# Fitting a minibinder to a SiaC family protein

How can a small protein grip a surface where oily and charged side chains lie side by side? Burying the oily ones is favorable, but covering a charge costs it water and usually calls for a polar partner. The largely helical site on our target, a SiaC family regulatory phosphoprotein domain-containing protein, poses this problem.

Target sequence: MESLRLEPAKSTPLVDFNVSTRIFTIKGESYPENSFKFYEPILQWLDAFFEQVTDQDVTKLEISLPYINTSSSKCILMLLEKFEKAYQDGKSVVVNWYYDEENESEMECAQDFKEYVELEFNLIAEKGS

Starting binder, 86 residues: SPPMTEEQKEEYAEERPKIEALIREADAMEARLKAGEVTPSLLERYKATARSLMEKLFASSVPSLQEEILQAAFRMFKVIKEIARQ

Co-folded model of the target and the binder:
């Protein structure tokens, strides 16, 4: 199956799901006018990927979302649910969520998403850019 | 954000009282859980209410309803995890 890459745009993040490295990255601000239109192909790609995965190699979801609107948050929860289902099915997954250590709002947002899932979910503080 | 469509206004009017009722039930159960009434039956009903809120979130097209649901559900997930750690 081919990797998924969507270049960053004004209101949408970089999406880079590399099947060779098993590093899946979402990075940037997310406030598209139609969040489901942007995220639906990503969600469908993940369904196909997890249907095909039979090994125990770790799939790493790397997230950095300095700003995320409510409709995008709904889509990220749908995405996290697919990783959680993979985890419950015995697949090896981990989420690494990066946030600015000086931004309490980003940290609180990341903590909220962490509480939705039982899979390994690491909150990683970064120095500001 | 853009103004609501007629369909969104209809959804808001129909769904808001149902969402608010679920949130009120969740708050009442949370108070009981935090007071030490941690029984399997109460915890399972609390989890079921959280699932009902998530179903409404995924079905909703109204941003203000989505925001209200998200805030309530995230609070509930924290409570559930805190109890599991005890």
């Amino acid at each position: 199956m081919e990797s998924l890459r969507l270049e960053p745009a004004k209101s949408t993040p970089l999406v880079d799901f590399n099947v060779s490295t098993r590093i899946f990255t979402i990075k940037g601000e997310s406030y598209p006018e139609n969040s489901f239109k942007f995220y639906e192909p990503i969600l469908q790609w993940l369904d196909a990927f997890f249907e095909q995965v039979t090994d125990q190699d770790v799939t790493k979801l790397e997230i950095s979302l300095p700003y995320i609107n409510t409709s995008s948050s709904k889509c990220i929860l749908m995405l996290l649910e697919k990783f959680e289902k993979a985890y419950q099915d015995g697949k090896s997954v981990v989420v690494n969520w990066y946030y600015d250590e000086e931004n309490e709002s980003e940290m609180e947002c990341a903590q909220d998403f962490k509480e939705y899932v039982e899979l390994e979910f690491n909150l990683i503080a970064e120095k500001g850019s | 954000s853009p103004p609501m469509t007629e369909e969104q206004k209809e959804e808001y009017a129909e769904e808001r009282p149902k969402i608010e009722a679920l949130i009120r039930e969740a708050d009442a159960m949370e108070a009981r859980l935090k007071a030490g009434e941690v029984t399997p039956s109460l915890l399972e009903r609390y989890k079921a209410t959280a699932r009902s809120l998530m179903e409404k979130l995924f079905a909703s097209s109204v941003p203000s309803l989505q925001e209200e649901i998200l805030q309530a559900a995230f609070r509930m997930f924290k409570v559930i995890k805190e109890i599991a750690r005890q």

Every structure and binding effect described here comes from computation, with nothing measured.

The binder faces the target with its second and third helices and the loop between them. One stretch of the target supplies Thr70, Lys74, Leu77 and Met78, and another runs from Asp112 to Val117. All substitutions are in the binder, and each variant is built on, and compared with, the best design so far.

## 1. Met54 to Trp and Phe74 to Leu

With Met54 changed to Trp and Phe74 to Leu, does predicted binding go down? Yes, sharply. In the starting design, Met54 on helix 2 rests against the target's Tyr116, while Phe74 on helix 3 lies against its Leu77, Asp112 and Phe113. The variant has no reliable placement on the target. Trp may crowd one spot and Leu underfill the other, but their effects cannot be separated.

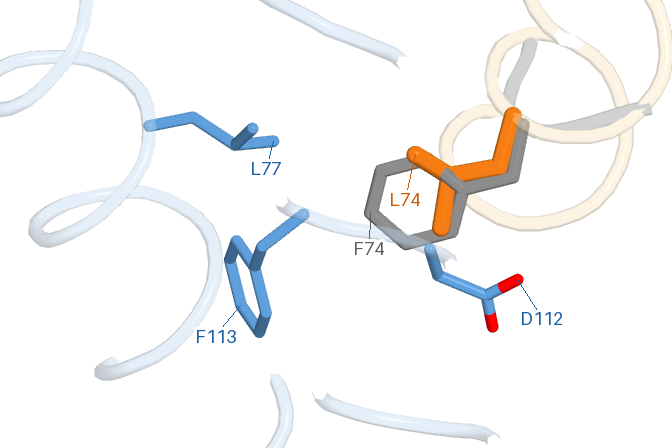
Phe74 to Leu, overlaid on the earlier design's pose near target Leu77, Asp112 and Phe113, with the old side chain gray, the new one orange and target residues blue. The close-ups each come from a single predicted structure, whose polar contacts are dashed; the text counts only contacts that most of the models share.

## 2. Ser61 to Thr

Is predicted binding stronger or weaker with Ser61 to Thr? Neither; it is about equal. This loop position makes no lasting contact with the target as either residue, so the added methyl group presumably has little to act on. Ser61 stays.

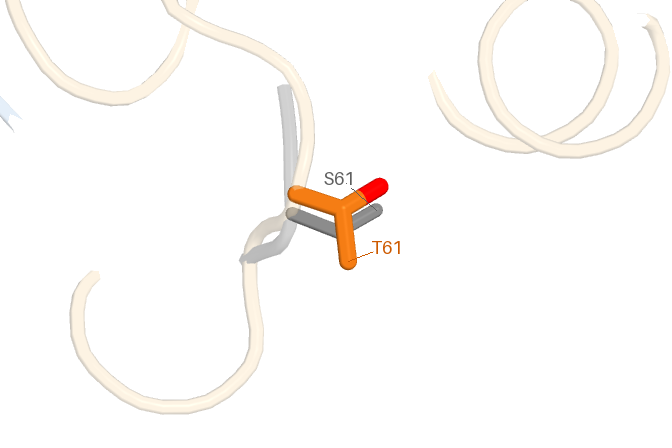
Ser61 to Thr, with no target residue near enough to draw.

## 3. Phe74 to Thr

Is the Phe74 to Thr variant predicted to be the better binder? No, it is far worse, and the model cannot settle on how it docks. Small, polar Thr cannot cover the target's Leu77 and Phe113 as a phenyl ring does. Because this substitution comes alone, it shows how heavily the modelled interface depends on position 74.

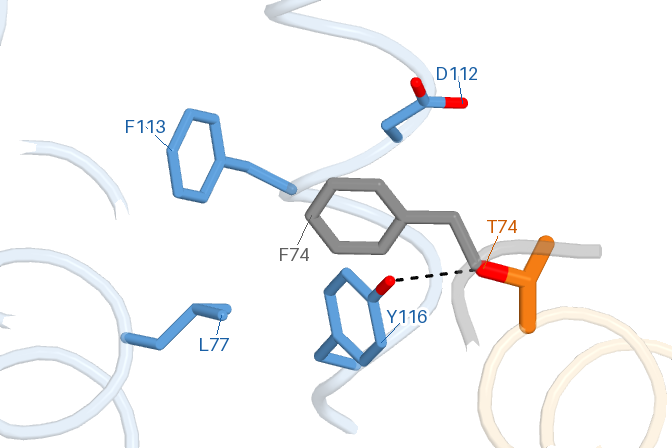
Phe74 to Thr, with target Leu77, Asp112, Phe113 and Tyr116.

## 4. Met54 to Pro

Should Met54 to Pro be avoided? Yes, predicted binding drops steeply. Met reaches the target's Tyr116, whereas the Pro variant finds no dependable position on the target. Pro is short and lacks the backbone NH that a helix uses for hydrogen bonding, so it may both remove a contact and distort helix 2.

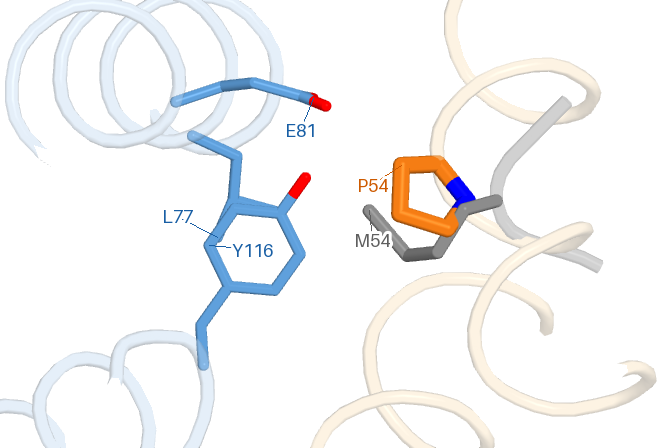
Met54 to Pro, overlaid on the earlier design's pose near target Leu77, Glu81 and Tyr116.

## 5. Gln66 to Met

Does Gln66 to Met lower predicted binding? No, it goes up instead. Gln66, on helix 3, only grazes the target's Thr70, Ser71 and Lys74, while Met settles against them. These residues are polar, but the Thr methyl group and the Lys stem offer nonpolar surface, which probably suits a thioether better than an amide. Met66 is carried forward.

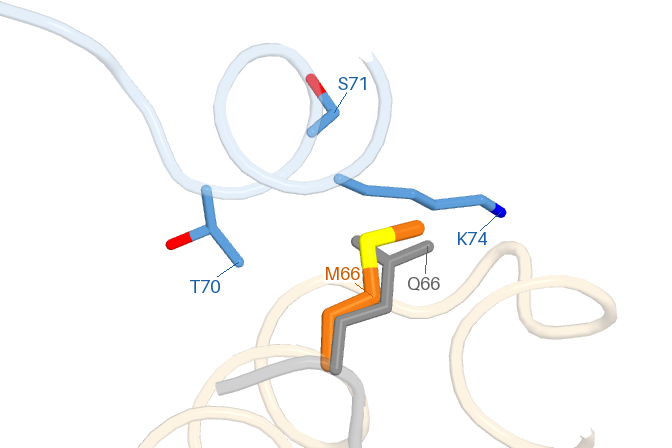
Gln66 to Met, with target Thr70, Ser71 and Lys74.

## 6. Lys78 to Arg

Which word fits predicted binding after Lys78 to Arg, stronger or weaker? Neither; the two designs are comparable. Lys78, on helix 3, forms a salt bridge with the target's Asp112 in the starting model, but in the best design so far it merely brushes the target's Glu115. Arg keeps the charge and comes only lightly against both acids, apparently too loosely to matter. Lys78 stays.

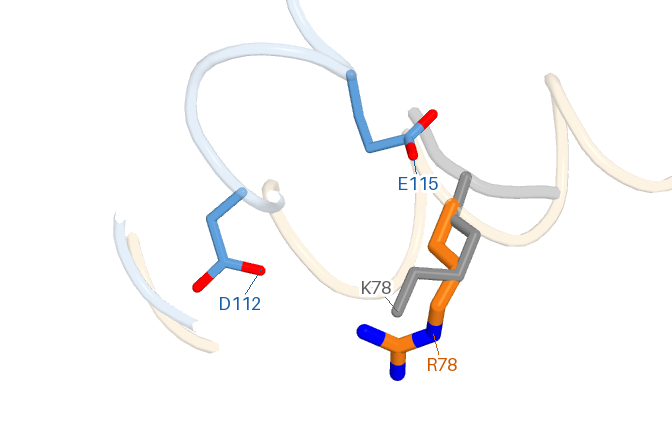
Lys78 to Arg, with target Asp112 and Glu115.

## 7. Lys81 to His

Does Lys81 to His give a better predicted binder? No, a comparable one. Lys81, late in helix 3, hydrogen-bonds to the backbone of the target's Lys114 and Val117, and both leans on Glu115 and forms a salt bridge with it. His also leans on Glu115, hydrogen-bonding to its backbone and side chain. One set of polar contacts seems to compensate for the other, and Lys81 is retained.

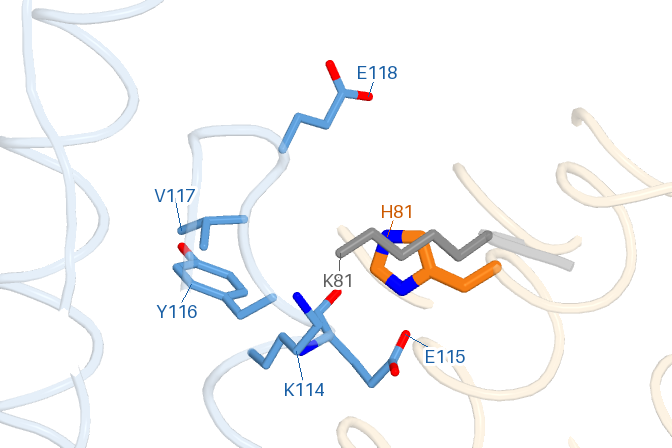
Lys81 to His, with target residues Lys114 through Glu118.

## 8. Ala59 to Asp and Phe74 to His

Should Ala59 to Asp with Phe74 to His be avoided? Yes, predicted binding falls a long way. Position 59, on helix 2, hardly reaches the target's Lys74 either way. His74 hydrogen-bonds to the target's Asp112 and sits against it and Glu115, but gives up Leu77 and Phe113. Losing that nonpolar contact is a plausible cause, although Asp59 may contribute.

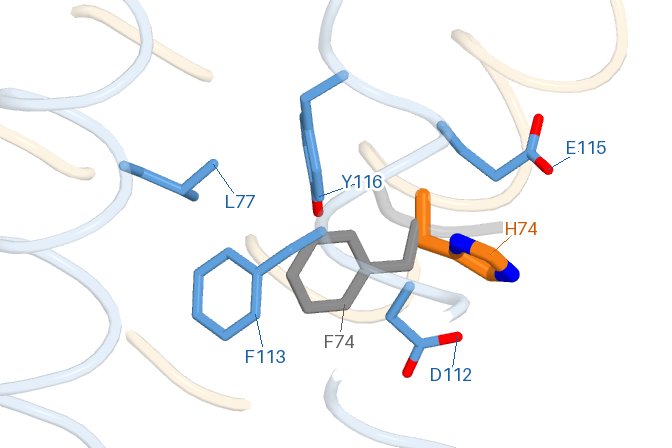
Phe74 to His, with target Leu77, Asp112, Phe113, Glu115 and Tyr116.

## 9. Phe77 to His

After Phe77 to His, does predicted binding go down? Yes, it does. Phe77, on helix 3, lies across the target's Glu115 and Tyr116, and the smaller, more polar His keeps only Tyr116. Binder residues Phe58, Leu70 and Lys81 gain contacts with target Glu81, Leu77 and Glu118, respectively, but these apparently do not make up for the lost coverage. Phe77 stays.

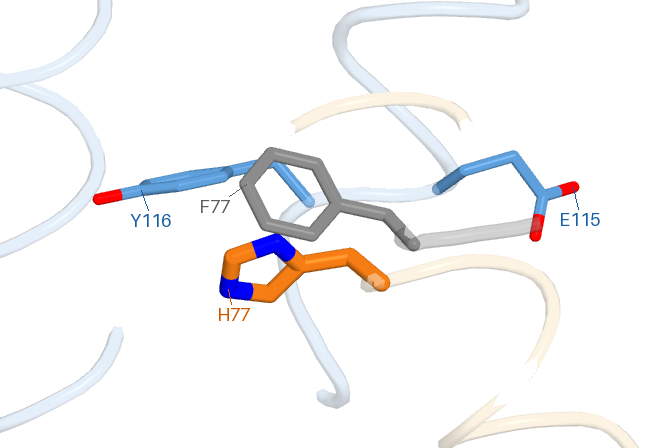
Phe77 to His, with target Glu115 and Tyr116.

## 10. Phe74 to Ile

Is the Phe74 to Ile variant expected to bind more strongly or more weakly? Much more weakly. Ile contacts the target's Asp112 and Tyr116 but loses Leu77 and Phe113. The binder's Phe77 also comes off target Glu115, while its Phe58 gains target Glu81. Ile is thoroughly nonpolar, so position 74 seems to need the reach and flat shape of Phe as well as its oiliness.

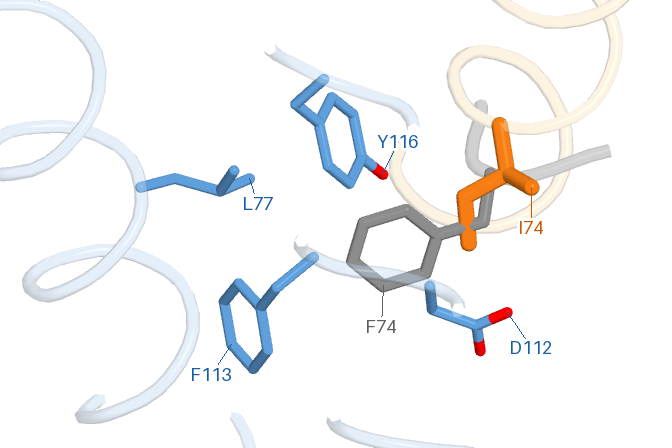
Phe74 to Ile, with target Leu77, Asp112, Phe113 and Tyr116.

## 11. Phe58 to Leu

Is Phe58 to Leu predicted to improve the binder? No, it is far worse. In the best design so far, Phe58 on helix 2 presses against the target's Lys74 and Met78, and its backbone hydrogen-bonds to that lysine. Leu keeps the hydrogen bond and the Met78 contact but no longer packs against Lys74. The broader ring probably fills this space more completely.

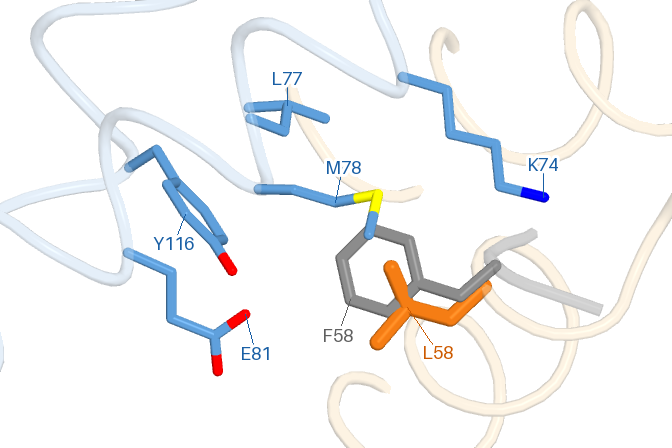
Phe58 to Leu, with target Lys74, Leu77, Met78, Glu81 and Tyr116.

## 12. Met54 to Ile and Phe74 to Arg

Is Met54 to Ile with Phe74 to Arg a pairing to avoid? Yes, modelled binding declines. Ile54 loses the target's Tyr116 and only skims its Leu77 and Glu81, while the binder's Phe58 gains Glu81. Arg74 forms a salt bridge with target Asp112 and contacts Tyr116, but leaves Leu77 and Phe113. The salt bridge might explain why the drop is smaller than for other variants at position 74, though neither substitution is tested alone.

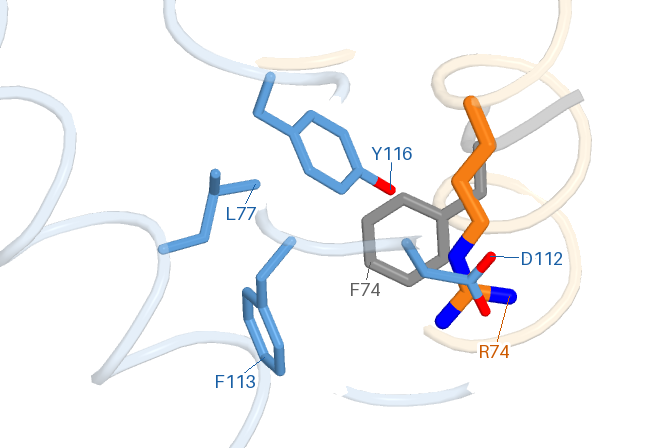
Phe74 to Arg, with target Leu77, Asp112, Phe113 and Tyr116.

## 13. Ala50 to Ser and Leu70 to Ile

Do Ala50 to Ser and Leu70 to Ile bring predicted binding down? No, it rises. Position 50, on helix 2, has no persistent target contact either way. On helix 3, Leu70 grazes the target's Thr70, Ser73 and Leu77, and Ile adds a faint touch of Lys74. The binder's Met54 gains target Leu77, while its Met66 loses target Thr70. These small shifts do not clearly explain the gain, and neither substitution can claim it alone. Both are carried forward.

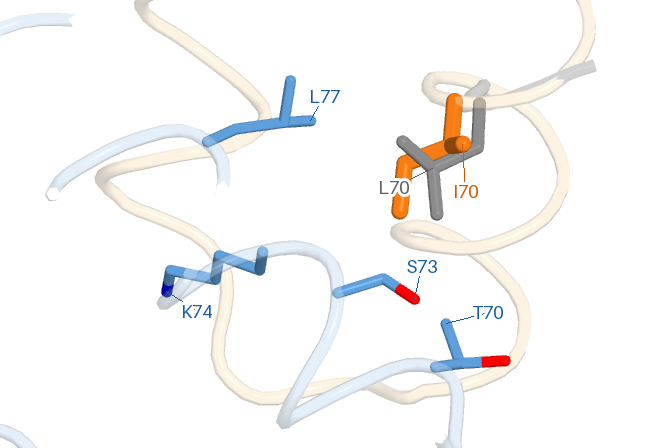
Leu70 to Ile, with target Thr70, Ser73, Lys74 and Leu77.

## 14. Pro63 to Val

Does Pro63 to Val make predicted binding stronger or weaker? Stronger. Pro63, early in helix 3, scarcely meets the target's Thr70, whereas Val sits firmly against it. The binder's Glu67 also gains a hydrogen bond and close contact with that threonine. Val may suit the Thr methyl group while letting Glu67 approach the hydroxyl. Val63 joins the best design so far.

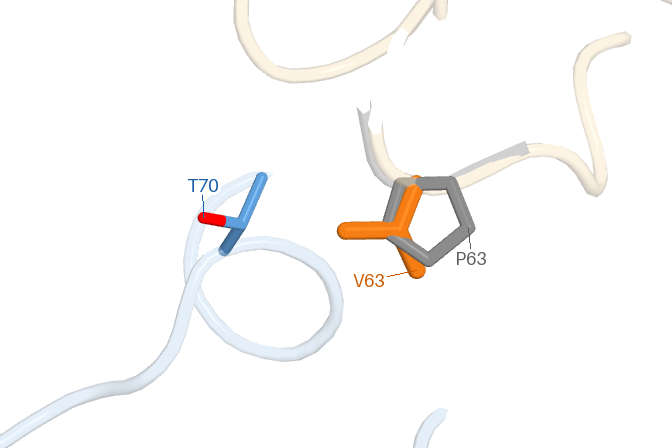
Pro63 to Val, with target Thr70.

## 15. Val63 to Met

Is the Val63 to Met variant the better predicted binder? No, it is worse. Met keeps the target's Thr70 and extends to Ser71, so the contacts alone do not explain the decline. A long, flexible side chain may cost more to hold in place than compact Val. Val63 is kept.

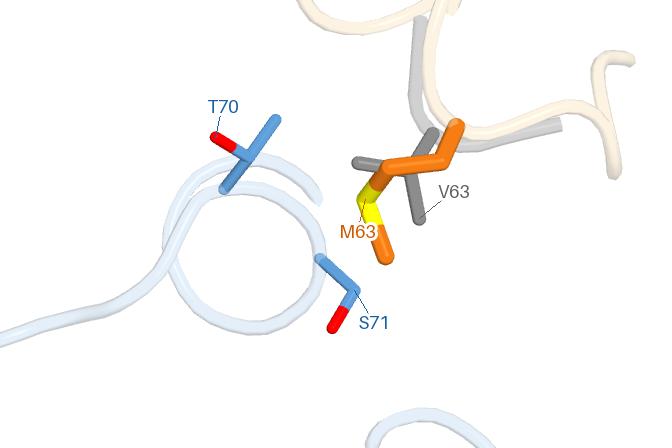
Val63 to Met, with target Thr70 and Ser71.

## 16. Met54 to Leu and Phe58 to Tyr

Should Met54 to Leu with Phe58 to Tyr be avoided? Yes, predicted binding drops heavily. Leu54 retains the target's Tyr116. Tyr58 retains its Met78 and the backbone hydrogen bond to its Lys74, and adds a hydrogen bond to its Glu81. However, both positions lose contact with target Leu77. Uncovering that leucine may outweigh the new bond, though the blame cannot be assigned to either substitution.

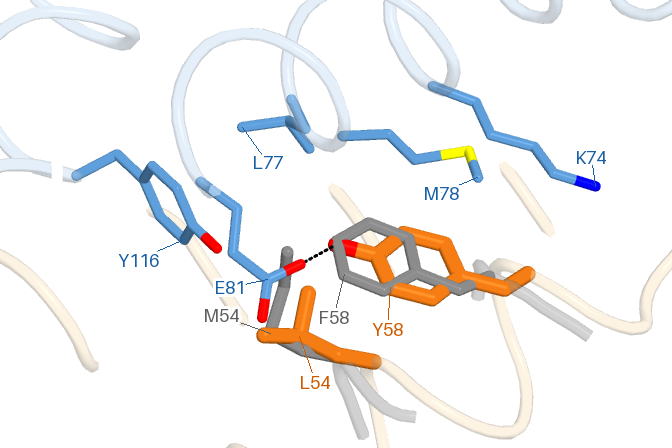
Phe58 to Tyr and Met54 to Leu, with target Lys74, Leu77, Met78, Glu81 and Tyr116.

## The resulting design

The best design overall is variant 14, which carries Ala50 to Ser, Pro63 to Val, Gln66 to Met and Leu70 to Ile. It is predicted to bind far better than the starting design, and its interface is modelled with confidence.

Final sequence: SPPMTEEQKEEYAEERPKIEALIREADAMEARLKAGEVTPSLLERYKATSRSLMEKLFASSVVSLMEEIIQAAFRMFKVIKEIARQ

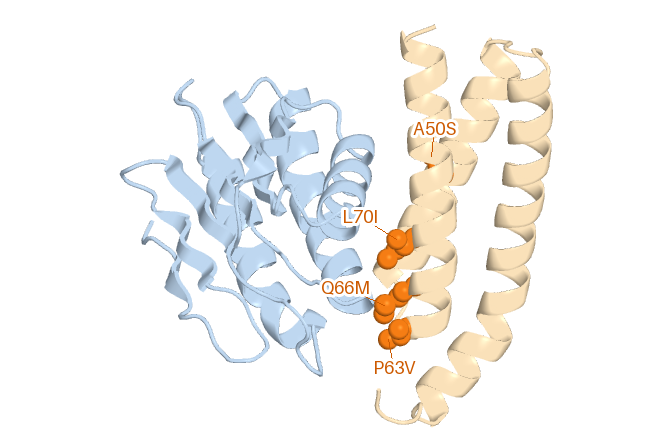
The whole final complex, with the target pale blue, the binder pale orange and the side chains that differ from the start as orange spheres.

## What this target wants from a binder

The predictions favor a nonpolar center covering the target's Leu77, Met78, Phe113 and Tyr116. The binder supplies it with phenyl rings at 58, 74 and 77 and flexible Met at 54. Every variant that alters one of these fares worse, although the evidence at 54 comes from paired substitutions and a likely helix-breaking Pro.

Around the target's Thr70, Ser71 and Lys74, the models prefer compact Val at binder position 63 and Met at 66, with Glu67 hydrogen-bonding to the threonine. The backbone of binder Leu57, Phe58 and Ser60 provides partners for target Lys74. At the other edge, near target Glu115, binder position 81 accepts Lys or His and position 78 accepts Lys or Arg.

The predictions argue against shrinking the central rings, putting Pro at 54 or lengthening Val63 to Met. They also discourage trading nonpolar coverage for polar contacts: each variant that gains a hydrogen bond or salt bridge while pulling a central side chain off the target's Leu77 is predicted to bind less well.